Engineer: Which surface does this antibody Fv cover on its target, a WhiB family transcriptional regulator from Kocuria?
Target sequence: MSGGHDRLLRKLEEIQRQAPQAIPCRSSNSTAWITGTPQDTWYAQARCQSCPARIACATYAVDAREPAGVWGGLTPKERASLTTQRRRAELTKKEAAA
Starting heavy (HC) and light (LC) variable domains: VH: QVQLVQSGAEVKKPGSSVKVSCKASGGIYGNYAISWVRQAPGQGLEWMGWIFPMLDIPNYAQKFQGRVIITADESSNTAYMELNSLKSEDTAVYYCAKEPLYSYDGGKTHYVKDLDIWGQGTMVTVSS VL: DIVLTQTPLSLPVSLGDQASISCRSSQSLLDSDGDTYLHWYLQKPGQSPKLLIYKVSNRFSGVPDRFSGSGSGTDFTLKISRVEAEDLGVYFCSQTDDDDDITFGAGTKLELK

The predicted pose of the binder on its target:
Amino acid sequence: MSGGHDRLLRKLEEIQRQAPQAIPCRSSNSTAWITGTPQDTWYAQARCQSCPARIACATYAVDAREPAGVWGGLTPKERASLTTQRRRAELTKKEAAA
Amino acid sequence: QVQLVQSGAEVKKPGSSVKVSCKASGGIYGNYAISWVRQAPGQGLEWMGWIFPMLDIPNYAQKFQGRVIITADESSNTAYMELNSLKSEDTAVYYCAKEPLYSYDGGKTHYVKDLDIWGQGTMVTVSS
Amino acid sequence: DIVLTQTPLSLPVSLGDQASISCRSSQSLLDSDGDTYLHWYLQKPGQSPKLLIYKVSNRFSGVPDRFSGSGSGTDFTLKISRVEAEDLGVYFCSQTDDDDDITFGAGTKLELK
């Protein structure tokens, strides 16, 4: 269980209390974020662009290495690429400091 | 429609640093990276690195490791490239460019890794 | 690093000619995902480069159909079926590798005879 997941959920709940319909993945078409079909993926990515939690959601999913679904407008493939580049950047910092 | 507008030309002495800015209309925190590419006078294009601003993830070309720092600032929608320990060989036009993670074509999402929109360029002259 | 070799470095033409530009890679550009991230850019005099062709053969938005790209593995070609004055400038190929590092060819200058 990730403390990051709980922090994300608390942030989503706070936003929804202030703006109940602001989080598109918690709408009536929420399955589009998880089915993985090309049409659903495009729809979910587009709707995430206006989400007030987009950055928090994407940050969590990359950090936690979520294996599936659209998080913060990012697909699993996009998140895997970014995870690789973050690790590369961290290794470069360690080499420079040594 | 993202547009990239860069800071003005600079003249620098060897050993100093330069920091070039790249302002993205419509926001810097989209699902794209900002790449930096330079071009010495009469020469070809040389990639320096990129940043994915939304998650603050940089990537640097090996040639520039330790000399280049690429950052982004959401409040001003601006990416920055700082090049340290300048030499005369660093005289070039410096471009920023948008590198989308994916493109939508034919009803499908495609991974593309190209540079689709470029800034106007910033001339940096390093002379003693 | 992957090296891209463009030939010719200078290509003199008359308007209306066909033109063909080669880009050869020091190693296969076939990515592990089955795609090839080989792109072509045109830089007109005094301008920034502009994306022309992405992923070998796909024309970017607004690019005329007289431009076509082809190739696989290590050998790639950009063709212009009928050169127009607006096509003059320097053409660069690029590749993006598995580590998201980008390299460019040295460029091919398309110019009038």
């Amino acid at each position: 269980m990730s403390g990051g997941h709980d922090r994300l959920l608390r942030k989503l709940e706070e936003i929804q209390r202030q703006a109940p319909q602001a989080i598109p993945c918690r709408s009536s078409n929420s399955t589009a974020w998880i089915t993985g079909t090309p049409q659903d993926t495009w729809y979910a990515q587009a709707r995430c662009q206006s989400c007030p939690a987009r950055i928090a959601c994407a940050t969590y999913a990359v950090d936690a290495r979520e294996p599936a679904g659209v998080w913060g407008g990012l697909t699993p493939k996009e998140r895997a690429s970014l995870t690789t580049q973050r690790r590369r950047a961290e290794l470069t910092k360690k080499e420079a400091a040594a | 429609q993202v547009q990239l507008v860069q800071s003005g030309a600079e003249v620098k002495k060897p050993g100093s640093s330069v920091k070039v800015s790249c302002k993205a209309s419509g926001g810097i925190y989209g699902n794209y990276a900002i790449s930096w590419v330079r071009q010495a006078p009469g020469q070809g294009l040389e990639w320096m690195g990129w940043i994915f601003p939304m998650l603050d993830i940089p990537n640097y070309a090996q040639k520039f490791q330790g000399r280049v720092i690429i950052t982004a600032d959401e409040s001003s929608n601006t990416a920055y490239m700082e090049l340290n320990s300048l030499k005369s060989e660093d005289t070039a036009v410096y471009y920023c460019a948008k590198e989308p993670l994916y493109s939508y074509d034919g009803g499908k999402t495609h991974y593309v890794k190209d540079l689709d929109i470029w800034g106007q360029g910033t001339m940096v002259t390093v002379s003693s | 690093d992957i090296v891209l070799t463009q030939t010719p470095l200078s290509l003199p033409v008359s308007l209306g000619d066909q033109a063909s530009i080669s880009c050869r890679s020091s190693q296969s550009l076939l990515d592990s995902d089955g795609d090839t991230y080989l792109h072509w850019y045109l830089q007109k005099p005094g301008q920034s480069p502009k994306l022309l062709i992405y992923k070998v053969s796909n024309r970017f938005s607004g690019v005329p159909d007289r431009f076509s790209g082809s190739g696989s593995g290590t050998d790639f070609t950009l063709k212009i079926s009928r050169v127009e004055a607006e096509d003059l400038g320097v053409y660069f190929c690029s590749q993006t590798d598995d580590d998201d590092d980008i390299t460019f060819g040295a460029g091919t200058k398309l110019e009038l005879k």

Analyst: A mostly helical one. HC CDR-H3 reaches the target's Pro38, Trp42 and Gln45, while CDR-H2 covers a largely nonpolar patch including Ile55, Val62 and Leu82. Acidic LC residues meet the target's Lys77 and Arg88. Numbering runs sequentially along each chain. All structures and binding outcomes here are computed, not measured.

Engineer: What does the first trial, HC Y102R+Y104F, do?

Analyst: The modelled interface deteriorates. In the baseline, the best design so far, HC Tyr102 lies against the target's Gln45 and Glu78, and HC Tyr104 against Trp42. The variant cannot be placed reliably, and neither edit can be singled out.

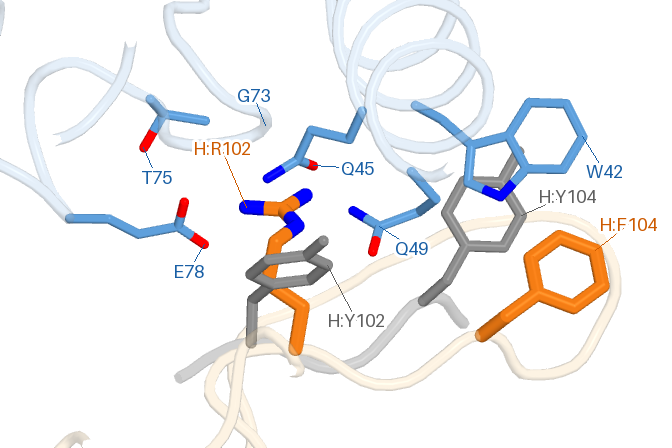
HC Y102R+Y104F near target Trp42, Gln45 and Glu78, with old side chains gray, new ones orange and target residues blue. These views use one predicted model apiece and draw its polar contacts as dashes; the discussion ignores those that don't recur across predictions.

Engineer: And HC L101R+T109M?

Analyst: It ranks about level. In CDR-H3, Arg101 only grazes the target's Glu78, where leucine packed, while Met109 settles against the target's Trp42, which threonine merely brushed. Loss and gain may cancel. The baseline stays.

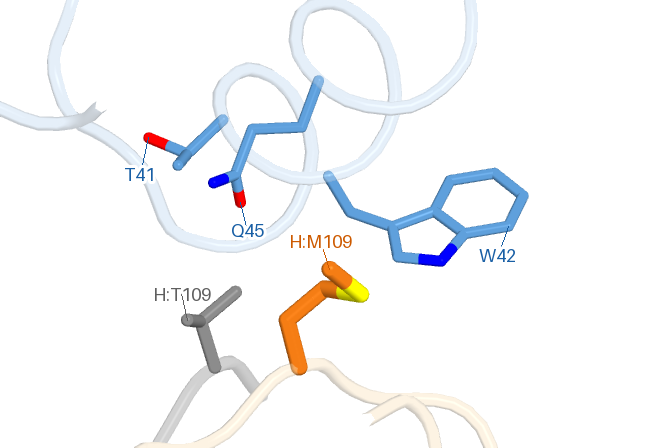
HC T109M beside target Thr41, Trp42 and Gln45.

Engineer: What about HC Y102R alone?

Analyst: It ranks worse, with no dependable binding geometry. Arginine might seem a natural partner for the target's Glu78, but the tyrosine ring's packing on Gln45 and Glu78 probably matters more.

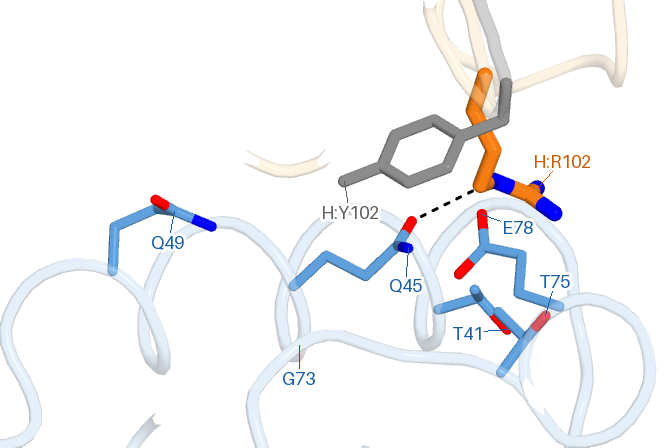
HC Y102R near target Gln45 and Glu78.

Engineer: How does HC Y104F + LC D100L fare?

Analyst: It is inferior by the score, and its placement is uncertain. Leucine cannot make the hydrogen bond from LC Asp100, in CDR-L3, to the target's Ser81. That is a plausible cost, though the ring facing Trp42 loses its hydroxyl too.

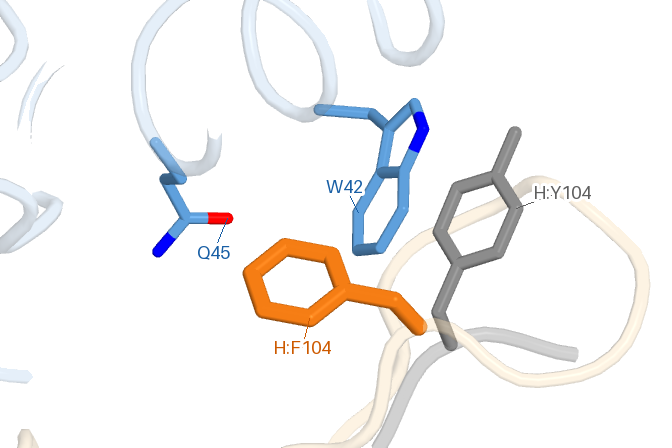
HC Y104F laid onto the earlier design's pose, near target Trp42 and Gln45.

Engineer: HC L55W+Y111H?

Analyst: The modelled interface deteriorates sharply, leaving no trustworthy pose. HC Leu55 nestles against the target's Ala58, Thr59 and Val62, where tryptophan may be too bulky. HC Tyr111 rests on the target's Lys77 and hydrogen-bonds to Ser81, which the shorter histidine may not reach.

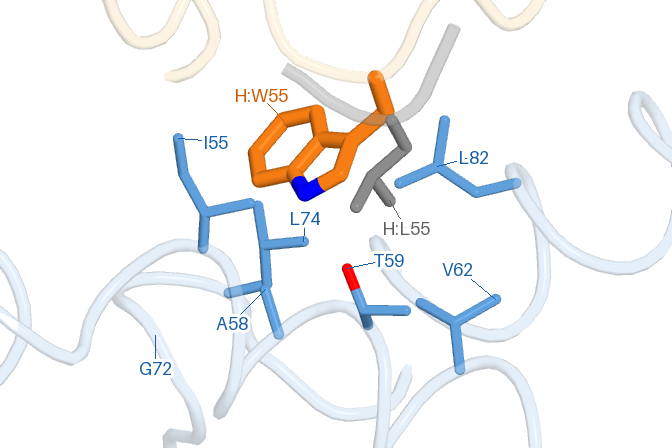
HC L55W among target Ala58, Thr59 and Val62.

Engineer: What happens with HC N59E?

Analyst: It is computed to be unfavorable, and the docking becomes uncertain. HC Asn59, in CDR-H2, hydrogen-bonds to the target's Gln85 and Arg88. Glutamate is longer and cannot donate hydrogen bonds from its side chain. LC Asp101 also already pairs with Arg88, so another acid may add little.

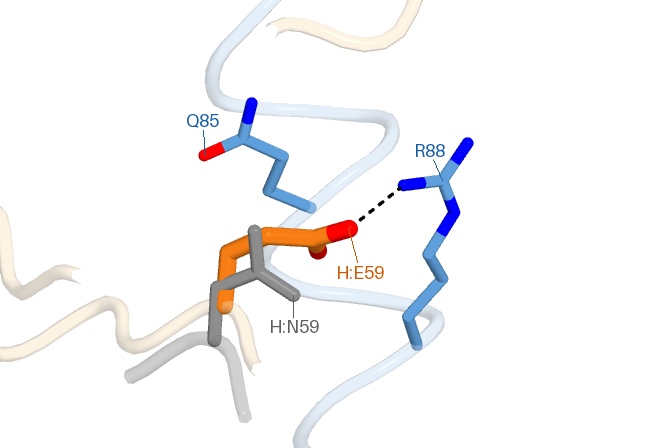
HC N59E beside target Gln85 and Arg88.

Engineer: And HC F52M+L55Y?

Analyst: That ranks far worse, without a reliable arrangement of the chains. The edits remove the HC Phe52 ring from the target's Leu82 and put a larger side chain where leucine meets Thr59 and Val62. Either could disturb the nonpolar fit.

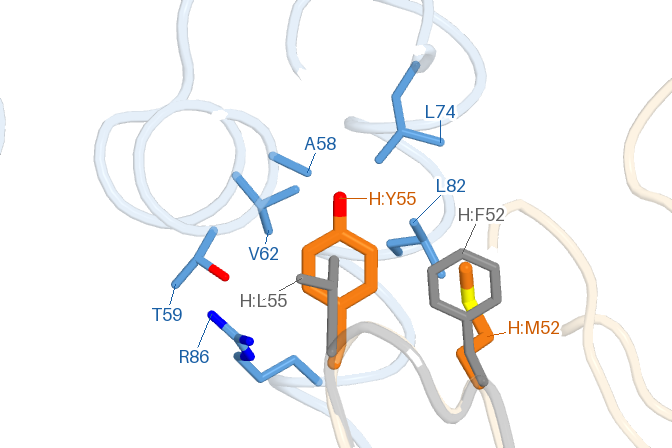
HC F52M+L55Y laid onto the earlier design's pose, near target Thr59, Val62 and Leu82.

Engineer: HC L55F+N59Q?

Analyst: It is markedly inferior by the score, again with no settled pose. Glutamine keeps the amide but lengthens its reach, possibly misaligning the bonds to the target's Gln85 and Arg88. All the aromatics tried at HC 55 accompany large losses, suggesting limited room, although each comes with another edit.

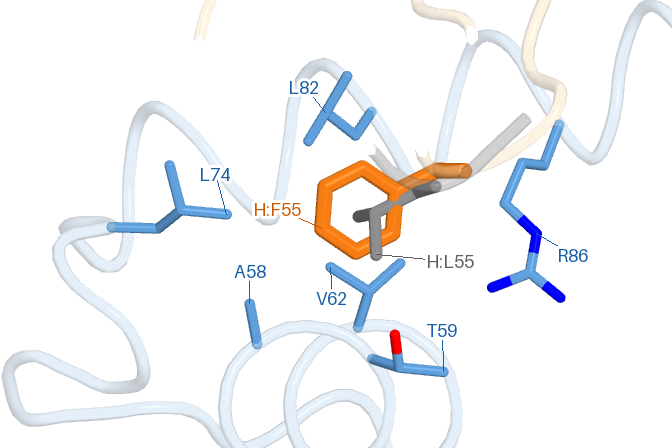
HC L55F near target Ala58, Thr59 and Val62.

Engineer: What does HC N31V+Y102F do?

Analyst: The modelled interface deteriorates and its geometry is unresolved. HC Asn31, in CDR-H1, hydrogen-bonds to the backbone of the target's Gly73 and touches Leu74. Valine's side chain cannot form that bond, but HC 102 also loses its hydroxyl, so the cause stays open.

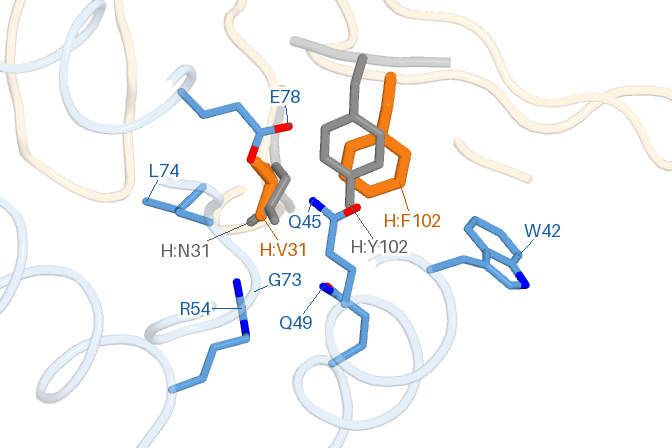
HC N31V+Y102F laid onto the earlier design's pose, near target Gln45, Gly73, Leu74 and Glu78.

Engineer: How about HC K108R+T109S?

Analyst: The modelled interface improves greatly, and this becomes the baseline. HC Arg108 lies on the target's Pro38, as lysine did. Where threonine made only glancing contact, HC Ser109 packs against Thr41 and Trp42 and hydrogen-bonds to Gln45. Shedding a methyl group may let the loop sit closer, though this trial cannot separate the edits.

Elsewhere, HC Asn31 gains a bond to the target's Gly72 backbone, HC Tyr102 bonds to Gln49, and HC Leu101 reaches Leu82. CDR-H2 gives up packing on Ala58 and Leu74.

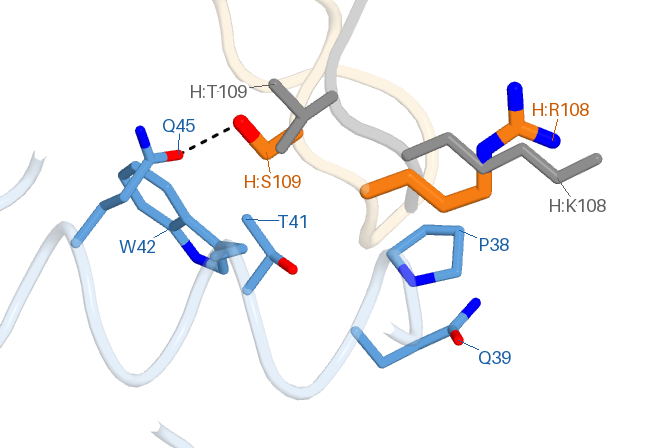
HC K108R+T109S beside target Pro38, Thr41, Trp42 and Gln45.

Engineer: What does HC Y102R do on this baseline?

Analyst: It ranks far worse. Arginine forms a salt bridge with the target's Glu78 and a hydrogen bond to Gln45, but loses the packing on Gln45 and the bond to Gln49. HC Asn31 also lets go of Gly72 and Leu74, while CDR-H2 regains some packing. The charge pair apparently cannot replace the ring's fit.

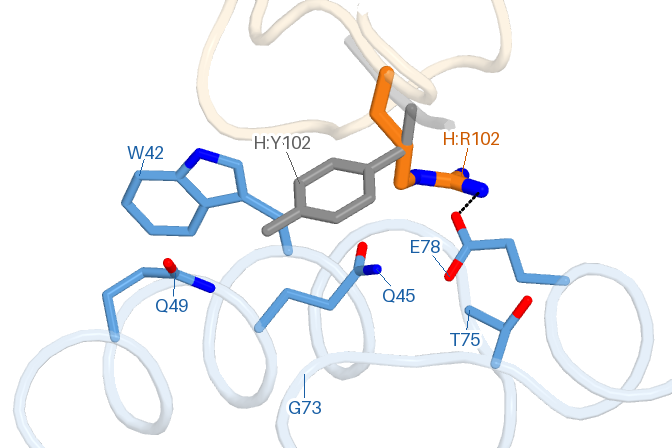
HC Y102R near target Gln45, Gln49 and Glu78.

Engineer: And HC N31E?

Analyst: It is computed to be strongly unfavorable, with no credible pose. In the baseline, HC Asn31 hydrogen-bonds to both the target's Arg54 and the Gly72 backbone. Glutamate could attract the arginine, but probably lacks the length match and hydrogen donor this spot needs.

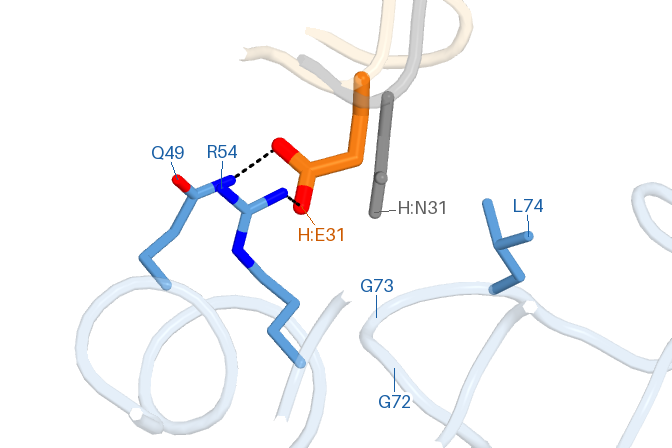
HC N31E near target Arg54, Gly72 and Leu74.

Engineer: HC Y102Q?

Analyst: It is inferior by the score. Glutamine keeps contact with the target's Glu78 but loses Gln45 and Gln49. As with arginine, a flexible polar chain seems a poor substitute for a broad ring.

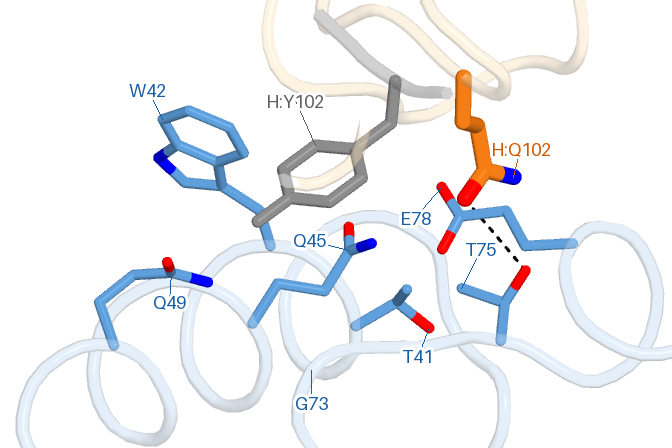
HC Y102Q near target Gln45, Gln49 and Glu78.

Engineer: What about HC N31S+Y104M?

Analyst: The modelled interface deteriorates severely, and the binder's position is unclear. Serine may be too short to link the target's Arg54 and Gly72, while methionine removes the ring facing Trp42. Their shares are unknown.

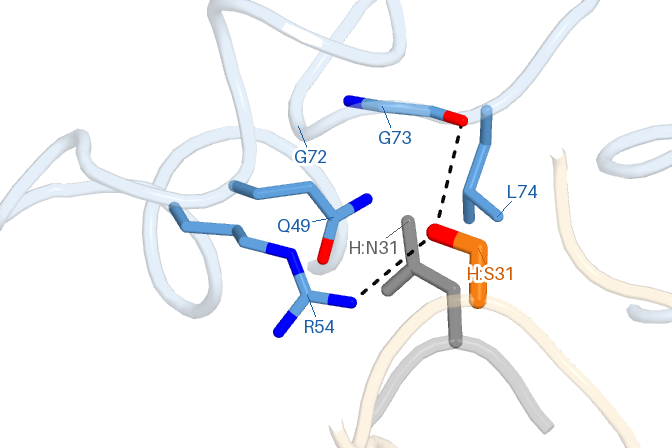
HC N31S near target Arg54, Gly72 and Leu74.

Engineer: How does LC D33N fare?

Analyst: It ranks worse. LC Asp33, in CDR-L1, forms a salt bridge with the target's Lys77, which neutral asparagine hardly contacts. LC Asp35 and Tyr37 engage the lysine instead, apparently without making up the loss.

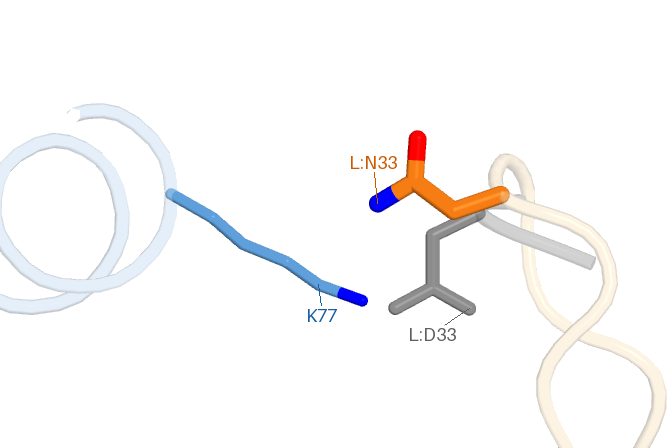
LC D33N beside target Lys77.

Engineer: And HC Y104F alone?

Analyst: The modelled interface improves, so the edit joins the baseline. Tyrosine packed against the target's Trp42, and phenylalanine adds Gln45 and Ala46, perhaps seating more closely without a hydroxyl to accommodate. HC Arg108 also reaches Gln39. The gain survives losing the hydrogen bonds from HC Asn59 to Arg88 and HC Tyr102 to Gln49. The earlier losses involving Y104F may therefore reflect its partner edits or the older baseline.

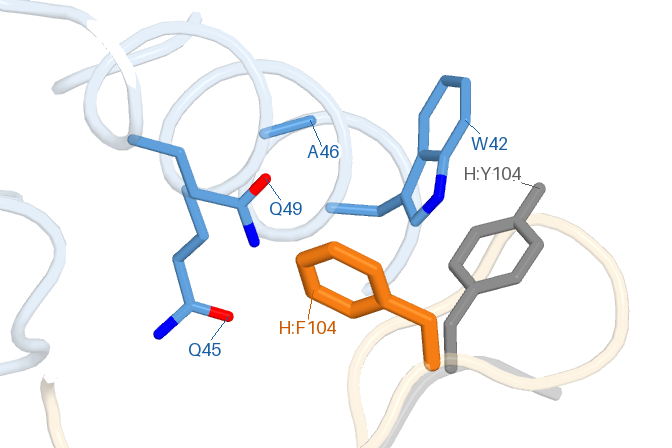
HC Y104F against target Trp42, Gln45 and Ala46.

Engineer: What does reverting with HC R108K do?

Analyst: The ranking is essentially unchanged, and arginine stays. Both side chains lie along the target's Pro38 and Gln39. That suggests T109S supplied most of the earlier paired gain, though the baseline now also contains HC Phe104.

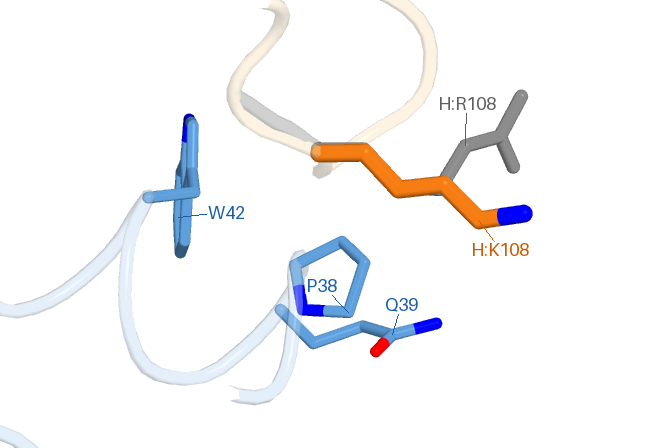
HC R108K beside target Pro38 and Gln39.

Engineer: HC N31L+Y111W?

Analyst: It ranks far worse, and no pose is well supported. Leucine cannot make asparagine's side-chain bonds to the target's Arg54 and Gly72. Tryptophan lacks the hydroxyl that HC Tyr111 can offer Ser81, and may crowd Lys77 and Glu78. Either edit could be responsible.

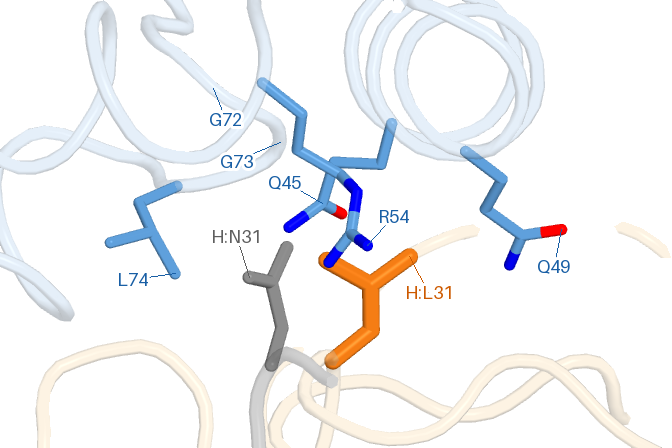
HC N31L near target Arg54, Gly72 and Leu74.

Engineer: Which design is best overall?

Analyst: The one carrying HC Y104F+K108R+T109S. It ranks far better than the start, and its predicted interface is confident.
Final sequences: VH: QVQLVQSGAEVKKPGSSVKVSCKASGGIYGNYAISWVRQAPGQGLEWMGWIFPMLDIPNYAQKFQGRVIITADESSNTAYMELNSLKSEDTAVYYCAKEPLYSFDGGRSHYVKDLDIWGQGTMVTVSS VL: DIVLTQTPLSLPVSLGDQASISCRSSQSLLDSDGDTYLHWYLQKPGQSPKLLIYKVSNRFSGVPDRFSGSGSGTDFTLKISRVEAEDLGVYFCSQTDDDDDITFGAGTKLELK

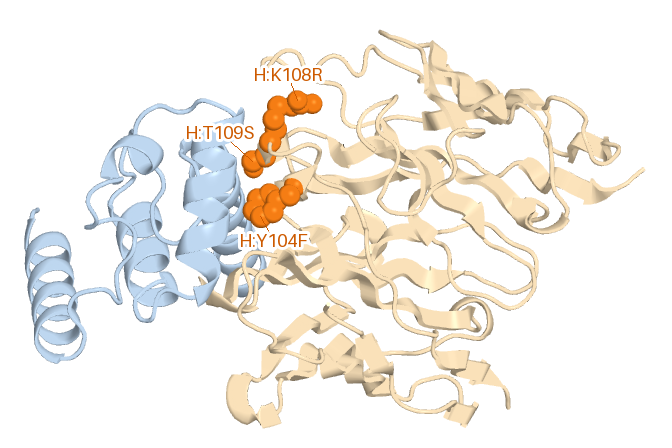
The whole final complex, with the target pale blue, the binder pale orange and side chains differing from the start as orange spheres.

Engineer: So what does this target want from a binder?

Analyst: The predictions favor close CDR-H3 packing on the helix carrying the target's Trp42 and Gln45: phenylalanine at HC 104, a small hydrogen-bonding serine at HC 109, and tyrosine at HC 102, spanning to Glu78. HC 108 accepts lysine or arginine.

They also favor short amides at HC 31, facing the target's Arg54 and Gly72, and HC 59, facing Gln85, plus an acid at LC 33 for Lys77. On evidence from paired edits only, they support keeping HC Phe52 and Leu55 on the nonpolar patch, and HC Tyr111 and LC Asp100 at the target's Ser81.

They argue against neutralizing LC 33, probably against aromatic bulk at HC 55, and against trading a fitted ring or amide for a charge just because an opposite charge lies nearby.